The target was Immunity protein 22 from Chryseobacterium: MKEKVYSIDNYWDMTVIEGMADFKDNPCYFVNIFSENQNDWTDEYLLTLLPEDILILGKEVWKYWLYWLATSKETKIPHPHDYADQRKNKSFENLLSVDQNPEEYIKAEHNYQNQIVFNDYLQSNSPTMKAKGLFSGKIDGTETFVEWLDEVPLL

The starting antibody Fv, numbered sequentially along each chain, was: VH: QVQLQQSGPRLVRPSQTLSLTCAISGDSITKKGSGWNWIRQSPSRGLEWLGYTRYKYYWWNDYAVSVKSRITVNPDTSRNQFTLQLNSVTPEDTALYYCARRPGHYYFLYWGQGTLVTVSS VL: QSALTQPASVSGSPGQSITISCTGTSSAVVSGIRVSWYQQHPDKAPKVLLYYGSLRRSGVSSRFSGSKSGNTASLTISGLQAEDQADYHCSSYTGNYNIVFGGGTKLTVL

Folding the sequences together gives this model.
């Protein structure tokens, strides 16, 4: 049964590394297992179940990234990674000390706060499943699916 | 089998630049999904991630906040190696320096042998 | 101060079990797939034992196991052996490509 992929947060060529997808009745965050023996990524994944409110935050982060890609030349807002890195050293008020569009900076700050909550969830919760994942469709995120096989509960 | 071999001077004077090299054998520095890291260890601070470079269409860098103003990590694809440059060093930069390969985000799989760098007059 | 708190030392006798804790501070959380554990013998580089929270690296004995409770990750070594005497470090991926380490724990086998 092919399941919906909501985001691909990390990939390498044709190999999907991290993202969000459905797993049976529940959304999950998936992470590829690297094999030392093969010196390569595998088709095996660790799955962490996501509550709906966390899935929504993750989708909003992905949606903001797409918005940023479409608008960044006009808005001059840094890449979301660069914004987050600057925020480690500067308060929100200090980032607005230059002649900037404050509404675009408010959107960036909201996304930064969503990233914090999403990352805190993943740091606080362990995978509960391991599975083989066969990905299909477009890597650009428009029609991406996964089939989960050989599921093994983790304790 | 992947190995990381470190080289560079072990004594550096204050205010100068600390430079170390990590040569990679058994794989390419452009290997998908891997970051190439510098980590240091001292009795006072323990293990401390300093920064890395990774290849994904372009070379990307990320650095620890504590050293971001002074650090550069550079890949050299033709020699299959990467370097650490840490500017304006003080005796507090005295540490055992390691290079390491990080598959994805979460752990350091392969480590260099370590280079003890002393910063003193 | 380290972002992750570990006891400075622990000790045990051969055959016993010991546990090394790794607790997040206000700036770091240590549960989930982002935690790793490293063993470091004297004059050697660290080597990863557990990653993705509790997954053992190939070739690591099943005597080593990871667990979590709240904001504390734990490394448990059962059937303690002389060669287990080493320093042990936890790490956590904090996001934005950054990794933080605990202060380290010296394990002495009596």
């Amino acid at each position: 049964m092919k399941e919906k992929v909501y985001s691909i947060d990390n990939y390498w060529d044709m190999t999907v590394i991290e993202g969000m997808a459905d797993f049976k009745d529940n959304p999950c965050y998936f992470v590829n297992i690297f094999s030392e023996n093969q010196n390569d990524w595998t088709d095996e994944y660790l799955l962490t179940l996501l509550p709906e409110d966390i899935l929504i935050l993750g989708k909003e982060v992905w949606k903001y990234w797409l918005y940023w890609l479409a608008t960044s030349k006009e808005t001059k807002i840094p890449h979301p990674h660069d914004y987050a890195d600057q925020r480690k050293n500067k308060s929100f008020e200090n980032l607005l000390s230059v002649d900037q569009n404050p509404e675009e900076y408010i959107k960036a700050e909201h996304n930064y706060q969503n990233q914090i909550v999403f990352n805190d969830y993943l740091q606080s919760n362990s995978p509960t499943m391991k599975a083989k994942g066969l990905f299909s469709g477009k890597i650009d995120g428009t029609e991406t699916f996964v089939e989960w096989l050989d599921e093994v509960p983790l304790l | 089998q992947v190995q990381l071999q470190q080289s560079g001077p072990r004594l550096v004077r204050p205010s100068q630049t600390l430079s170390l090299t990590c040569a990679i054998s058994g794989d390419s520095i452009t290997k998908k999904g891997s970051g190439w890291n510098w980590i240091r260890q001292s009795p006072s601070r323990g293990l401390e991630w300093l920064g890395y470079t990774r290849y994904k269409y372009y070379w990307w860098n990320d650095y620890a906040v504590s050293v971001k103003s002074r650090i550069t990590v550079n890949p050299d694809t033709s020699r299959n190696q990467f370097t650490l440059q840490l500017n304006s060093v003080t005796p507090e930069d005295t540490a055992l320096y390691y290079c390491a390969r990080r598959p994805g985000h979460y752990y350091f799989l392969y480590w260099g042998q370590g280079t003890l760098v002393t910063v003193s007059s | 101060q380290s972002a992750l708190t570990q006891p400075a030392s622990v000790s045990g006798s051969p055959g016993q079990s010991i546990t090394i804790s790794c607790t997040g501070t206000s700036s770091a959380v240590v549960s989930g797939i982002r935690v790793s554990w490293y063993q470091q013998h004297p004059d050697k580089a660290p080597k990863v034992l557990l990653y993705y929270g509790s997954l053992r690296r190939s070739g690591v004995s099943s005597r080593f196991s990871g667990s979590k409770s709240g904001n504390t990750a734990s490394l448990t070594i059962s059937g303690l052996q002389a060669e287990d005497q080493a320093d042990y470090h936890c790490s956590s991926y904090t996001g934005n490509y950054n990794i933080v380490f605990g202060g380290g724990t010296k394990l002495t086998v009596l």

All structures and binding outcomes below were computed, and none was tested by experiment.

Heavy-chain D27Y+L109W gave a large predicted loss of binding relative to the starting design, which remained the baseline. D27 in CDR-H1 had hydrogen-bonded to target N39, and L109 in CDR-H3 had rested against target F34 and E36. The mutant could not be placed reliably on the target. The bulkier aromatic side chains may have crowded this patch, but their separate effects were unresolved.

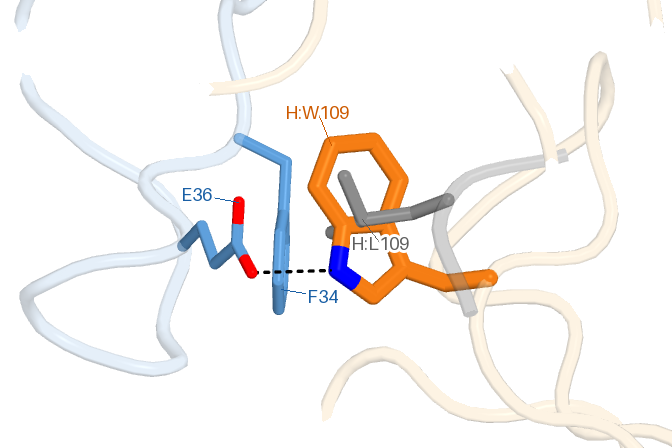
Heavy-chain L109W beside target F34 and E36, with the old side chain in gray, the new one in orange and target residues in blue. Only one of the repeated predictions is pictured each time, with dashes for its possible hydrogen bonds; a bond that most other predictions lack is treated as absent in the text.

Light-chain S31R+Y52D was predicted to impair binding severely. S31 in CDR-L1 had formed hydrogen bonds with the backbone of target Q123 and S124. Y52 in CDR-L2 had covered target V31, I33 and L46 while bonding to the N32 backbone. No dependable binding mode emerged for the mutant. A carboxylate would probably suit that hydrophobic patch poorly, although the long arginine may also have contributed.

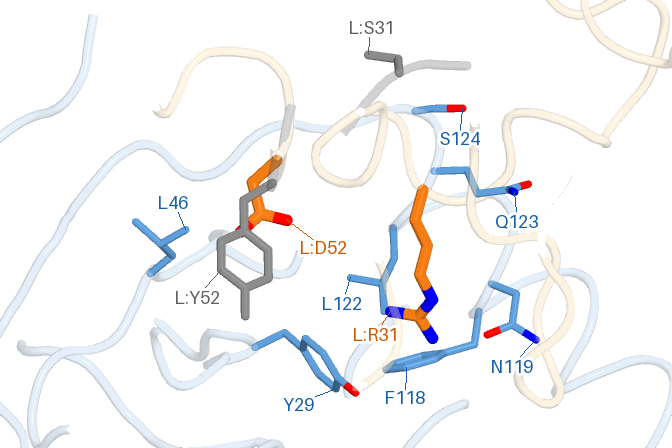
Light-chain S31R+Y52D laid onto the baseline pose, near target L46, Q123 and S124.

On its own, light-chain S31D produced a predicted loss, again with an uncertain placement of the antibody. Neither charged replacement had been favored, suggesting that a small, neutral side chain better suited this close approach to the backbone of target Q123 and S124.

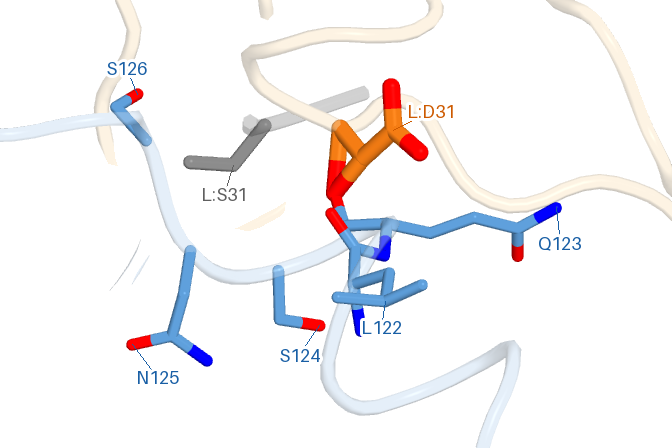
Light-chain S31D alongside target residues L122 to S126.

Heavy-chain H105R yielded a predicted gain and became the baseline. The CDR-H3 histidine had only grazed target N10 and E18, whereas arginine lay against E18, formed a salt bridge with it and hydrogen-bonded to the backbone of target D9. Its greater reach and positive charge appeared to suit this acidic strand surface. Elsewhere, light-chain N96 met target H81, and heavy-chain Y106 lost contact with target V31.

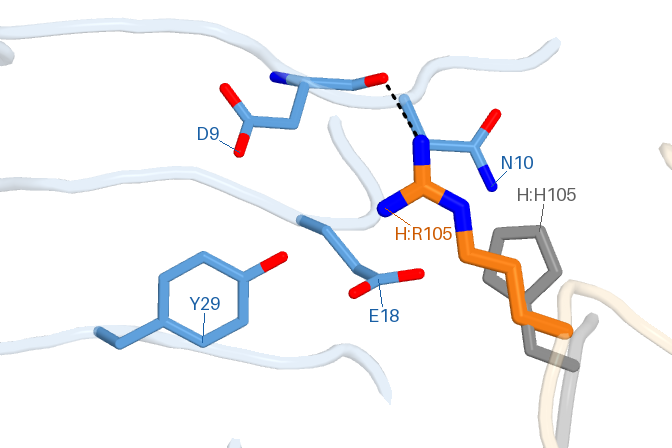
Heavy-chain H105R with target D9, N10, E18 and Y29.

The light-chain framework mutation Y51D was predicted to impair binding. Tyrosine had made marginal contact with target I33 and F34, and aspartate made no lasting contact. The salt bridge from light-chain R57 to target E36 disappeared, as did CDR-L1 contacts with target Q123, despite some new heavy-chain contacts. The aromatic ring may therefore have supported the surrounding binding loops.

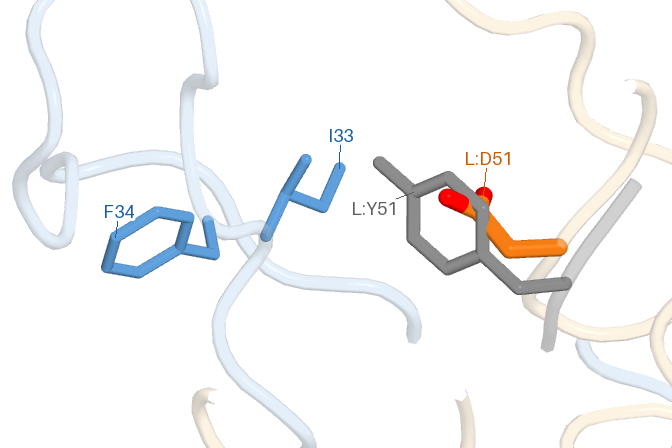
Light-chain Y51D near target I33 and F34.

Heavy-chain S34M + light-chain N96H brought a predicted gain, and both mutations were carried forward. S34 in CDR-H1 had lacked a stable partner, while methionine reached target F34 and W41, plausibly because a flexible, nonpolar chain fits well against aromatic rings. In CDR-L3, H96 kept the contact with target H81 and added a hydrogen bond to it. This mutant alone could not apportion the benefit.

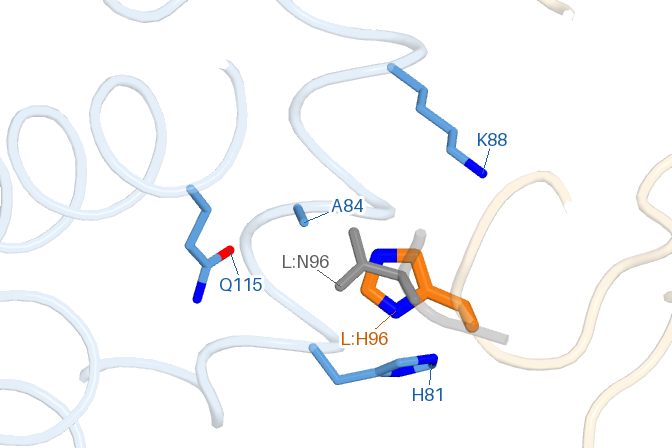
Light-chain N96H with target H81, A84, K88 and Q115.

Heavy-chain R105Y + light-chain H96Y led to a predicted loss. Y105 lay against target N10 and E18 but lacked arginine's salt bridge and backbone hydrogen bond. Y96 spread across target H81, A84, K88 and Q115 without bonding to H81. Broader packing apparently did not compensate for the missing polar interactions, though either mutation could have been responsible.

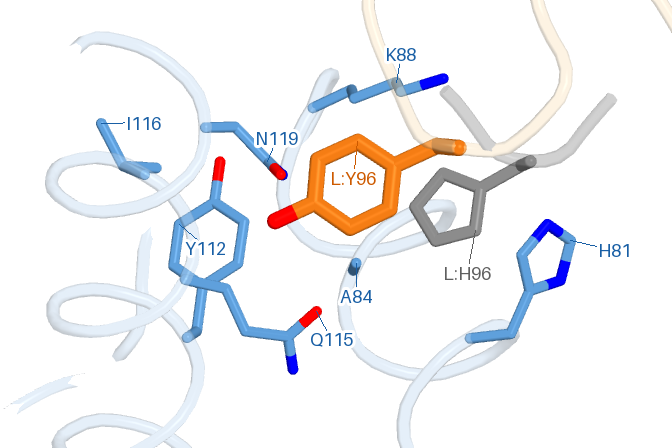
Light-chain H96Y among target H81, A84, K88 and Q115.

Heavy-chain Y55A left predicted binding essentially unchanged and was not retained. Both tyrosine and alanine at this CDR-H2 position merely brushed target W12, so the ring seemed to contribute little.

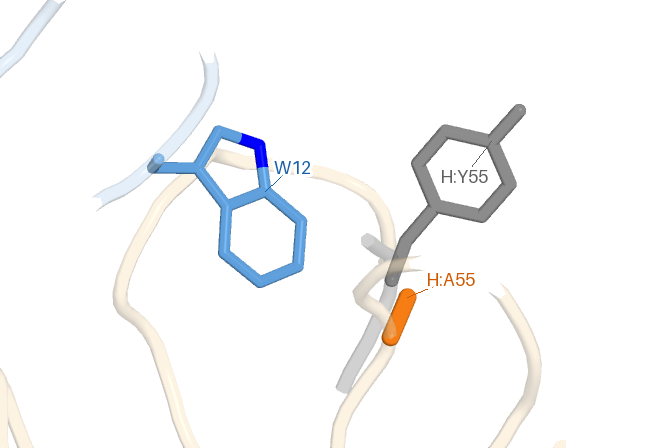
Heavy-chain Y55A next to target W12.

Light-chain R34G was predicted to improve binding and entered the baseline. The CDR-L1 arginine had leaned on target Q123, whereas glycine had no persistent contact. In the other chain, heavy-chain K32 and K56 gave up some packing but gained salt bridges to target D13 and D9, respectively. Removing a bulky side chain may have let the antibody settle into a position with better charge pairing.

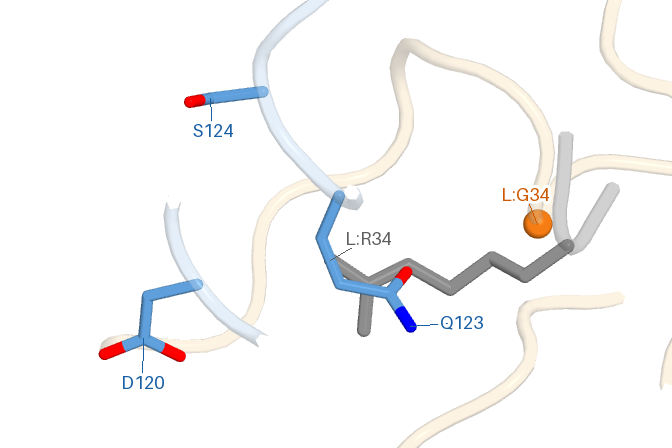
Light-chain R34G near target D120, Q123 and S124.

With light-chain R57N, predicted binding stayed about level, and the baseline kept arginine. The CDR-L2 salt bridge to target E36 became a hydrogen bond, and neighboring light-chain S58 gained a hydrogen bond to target N37. Neutral polar contacts appeared sufficient to replace the charge pair here.

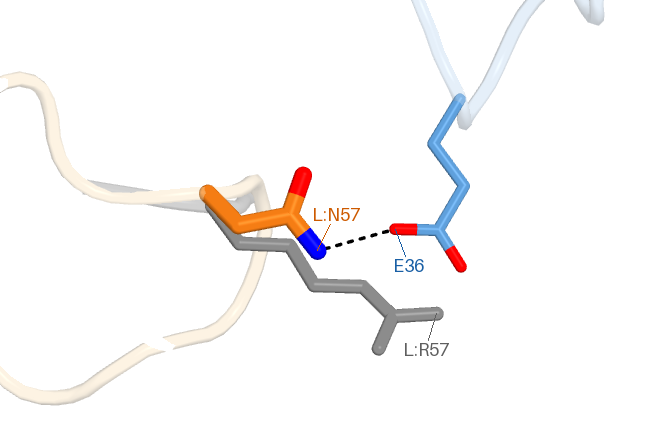
Light-chain R57N with target E36.

Light-chain L55I caused a large predicted loss. Leucine in CDR-L2 had packed against target I33, but isoleucine only skimmed target L46. Contacts of heavy-chain K32 with target Y11 and of heavy-chain Y110 with target E36 were also lost. Because these side chains share size and hydrophobicity, the likely cause was shape: isoleucine branches closer to the backbone.

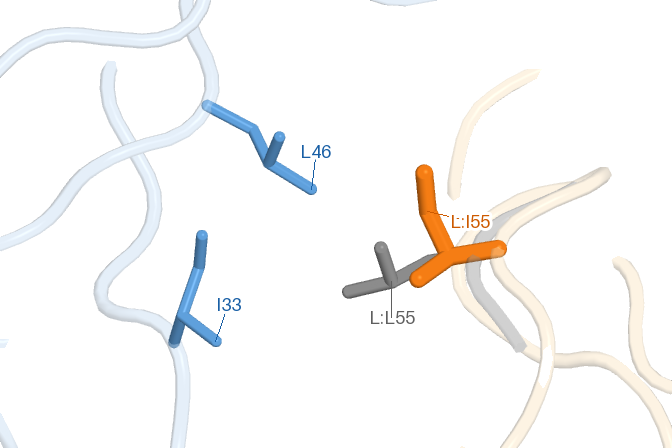
Light-chain L55I beside target I33 and L46.

The light-chain reversion H96N gave a predicted gain and was adopted. In the baseline at this point, histidine touched target H81 but directed its hydrogen bond to target Q115. The smaller asparagine both touched and bonded to H81, and heavy-chain W60 gained contact with target W65. This suggested that heavy-chain S34M had driven the earlier paired gain, although the background had since changed.

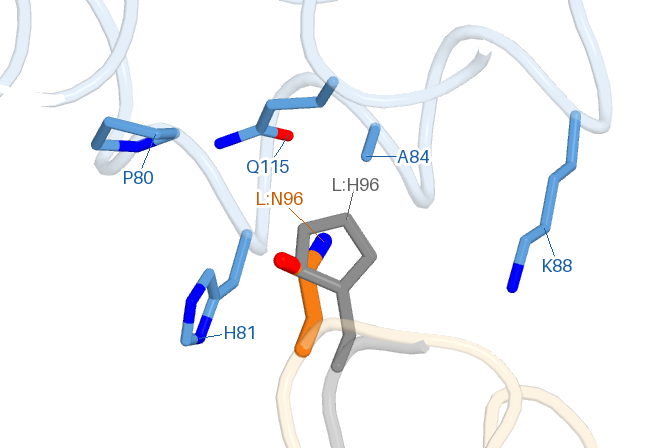
Light-chain H96N with target P80, H81 and Q115.

Heavy-chain K31T+K56D was predicted to impair binding greatly. K31 in CDR-H1 had contacted target F34 and N39, bonding to the latter's backbone. K56 in CDR-H2 had formed a salt bridge with target D9, bonded to the N10 backbone and lain against Y11. Neither replacement held a target contact. Reversing the charge near D9 was a plausible cause, but K56D was not examined alone.

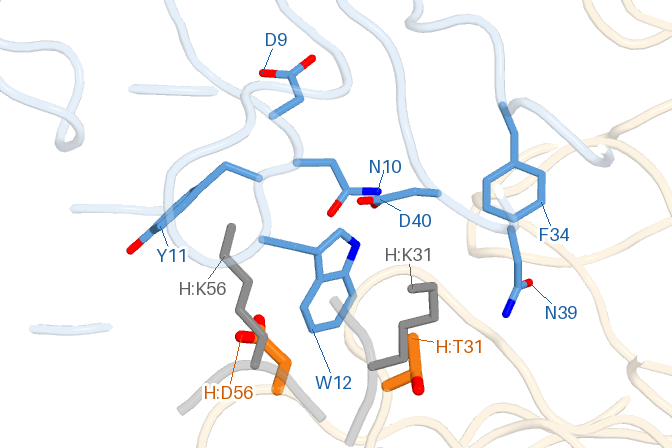
Heavy-chain K31T+K56D with target D9, N10, Y11, F34 and N39.

Heavy-chain Y106F was neutral for predicted binding and was not carried forward. The CDR-H3 tyrosine had hydrogen-bonded to target E18 and packed against target V31, while phenylalanine made only glancing contact with target Y29 and V31. A new hydrogen bond from heavy-chain R105 to target Y29 may have offset the missing hydroxyl.

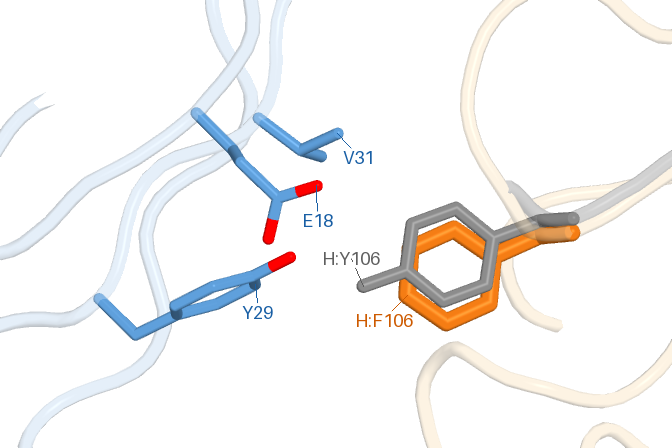
Heavy-chain Y106F near target E18, Y29 and V31.

Heavy-chain K31A + light-chain V35L resulted in a predicted gain, and both were kept. Alanine gave up lysine's contacts with target F34 and N39, and neither valine nor leucine at the CDR-L1 position engaged the target steadily. Light-chain R57 gained packing against target E36, but the contacts did not clearly explain the improvement. The dispensability of heavy-chain K31 here pointed toward K56D as the likelier source of the earlier loss.

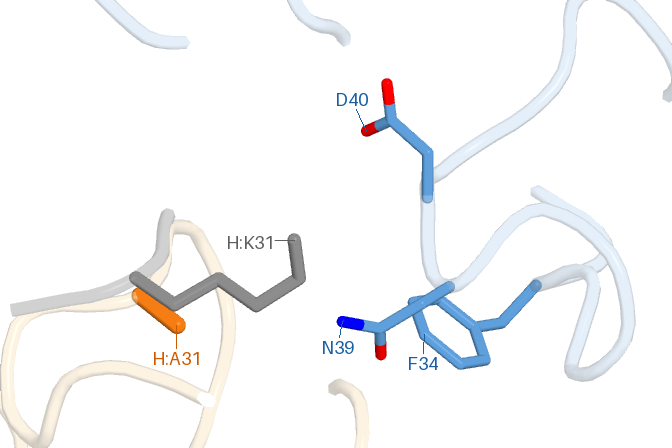
Heavy-chain K31A beside target F34, N39 and D40.

This mutant was the best overall, with a large predicted gain over the start and a confidently modelled interface. It carried heavy-chain K31A+S34M+H105R and light-chain R34G+V35L: VH: QVQLQQSGPRLVRPSQTLSLTCAISGDSITAKGMGWNWIRQSPSRGLEWLGYTRYKYYWWNDYAVSVKSRITVNPDTSRNQFTLQLNSVTPEDTALYYCARRPGRYYFLYWGQGTLVTVSS VL: QSALTQPASVSGSPGQSITISCTGTSSAVVSGIGLSWYQQHPDKAPKVLLYYGSLRRSGVSSRFSGSKSGNTASLTISGLQAEDQADYHCSSYTGNYNIVFGGGTKLTVL

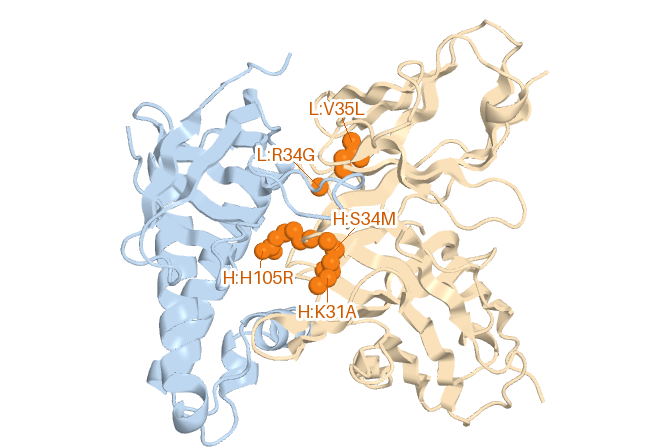
The final complex, with the target in pale blue, the antibody in pale orange and side chains that differ from the start as orange spheres.

Overall, the predictions favored long, positively charged side chains at heavy-chain 32, 56 and 105, facing target D13, D9 and E18, respectively. They favored nonpolar packing around target F34 and W41, supplied by heavy-chain M34, P103 and L109, and coverage of the target V31, I33 and L46 patch by light-chain Y52 and L55. Small, neutral residues at light-chain 31 and 34 suited the region around target Q123, and asparagine at light-chain 96 suited target H81.

Heavy-chain 55 and 106 and light-chain 57 tolerated the replacements examined. The predictions disfavored aspartate at light-chain 31 or 51 and isoleucine at light-chain 55. On the weaker evidence of paired mutations, they also argued against aspartate at light-chain 52 or heavy-chain 56, and against large aromatic residues at heavy-chain 27, 105 and 109 or light-chain 96.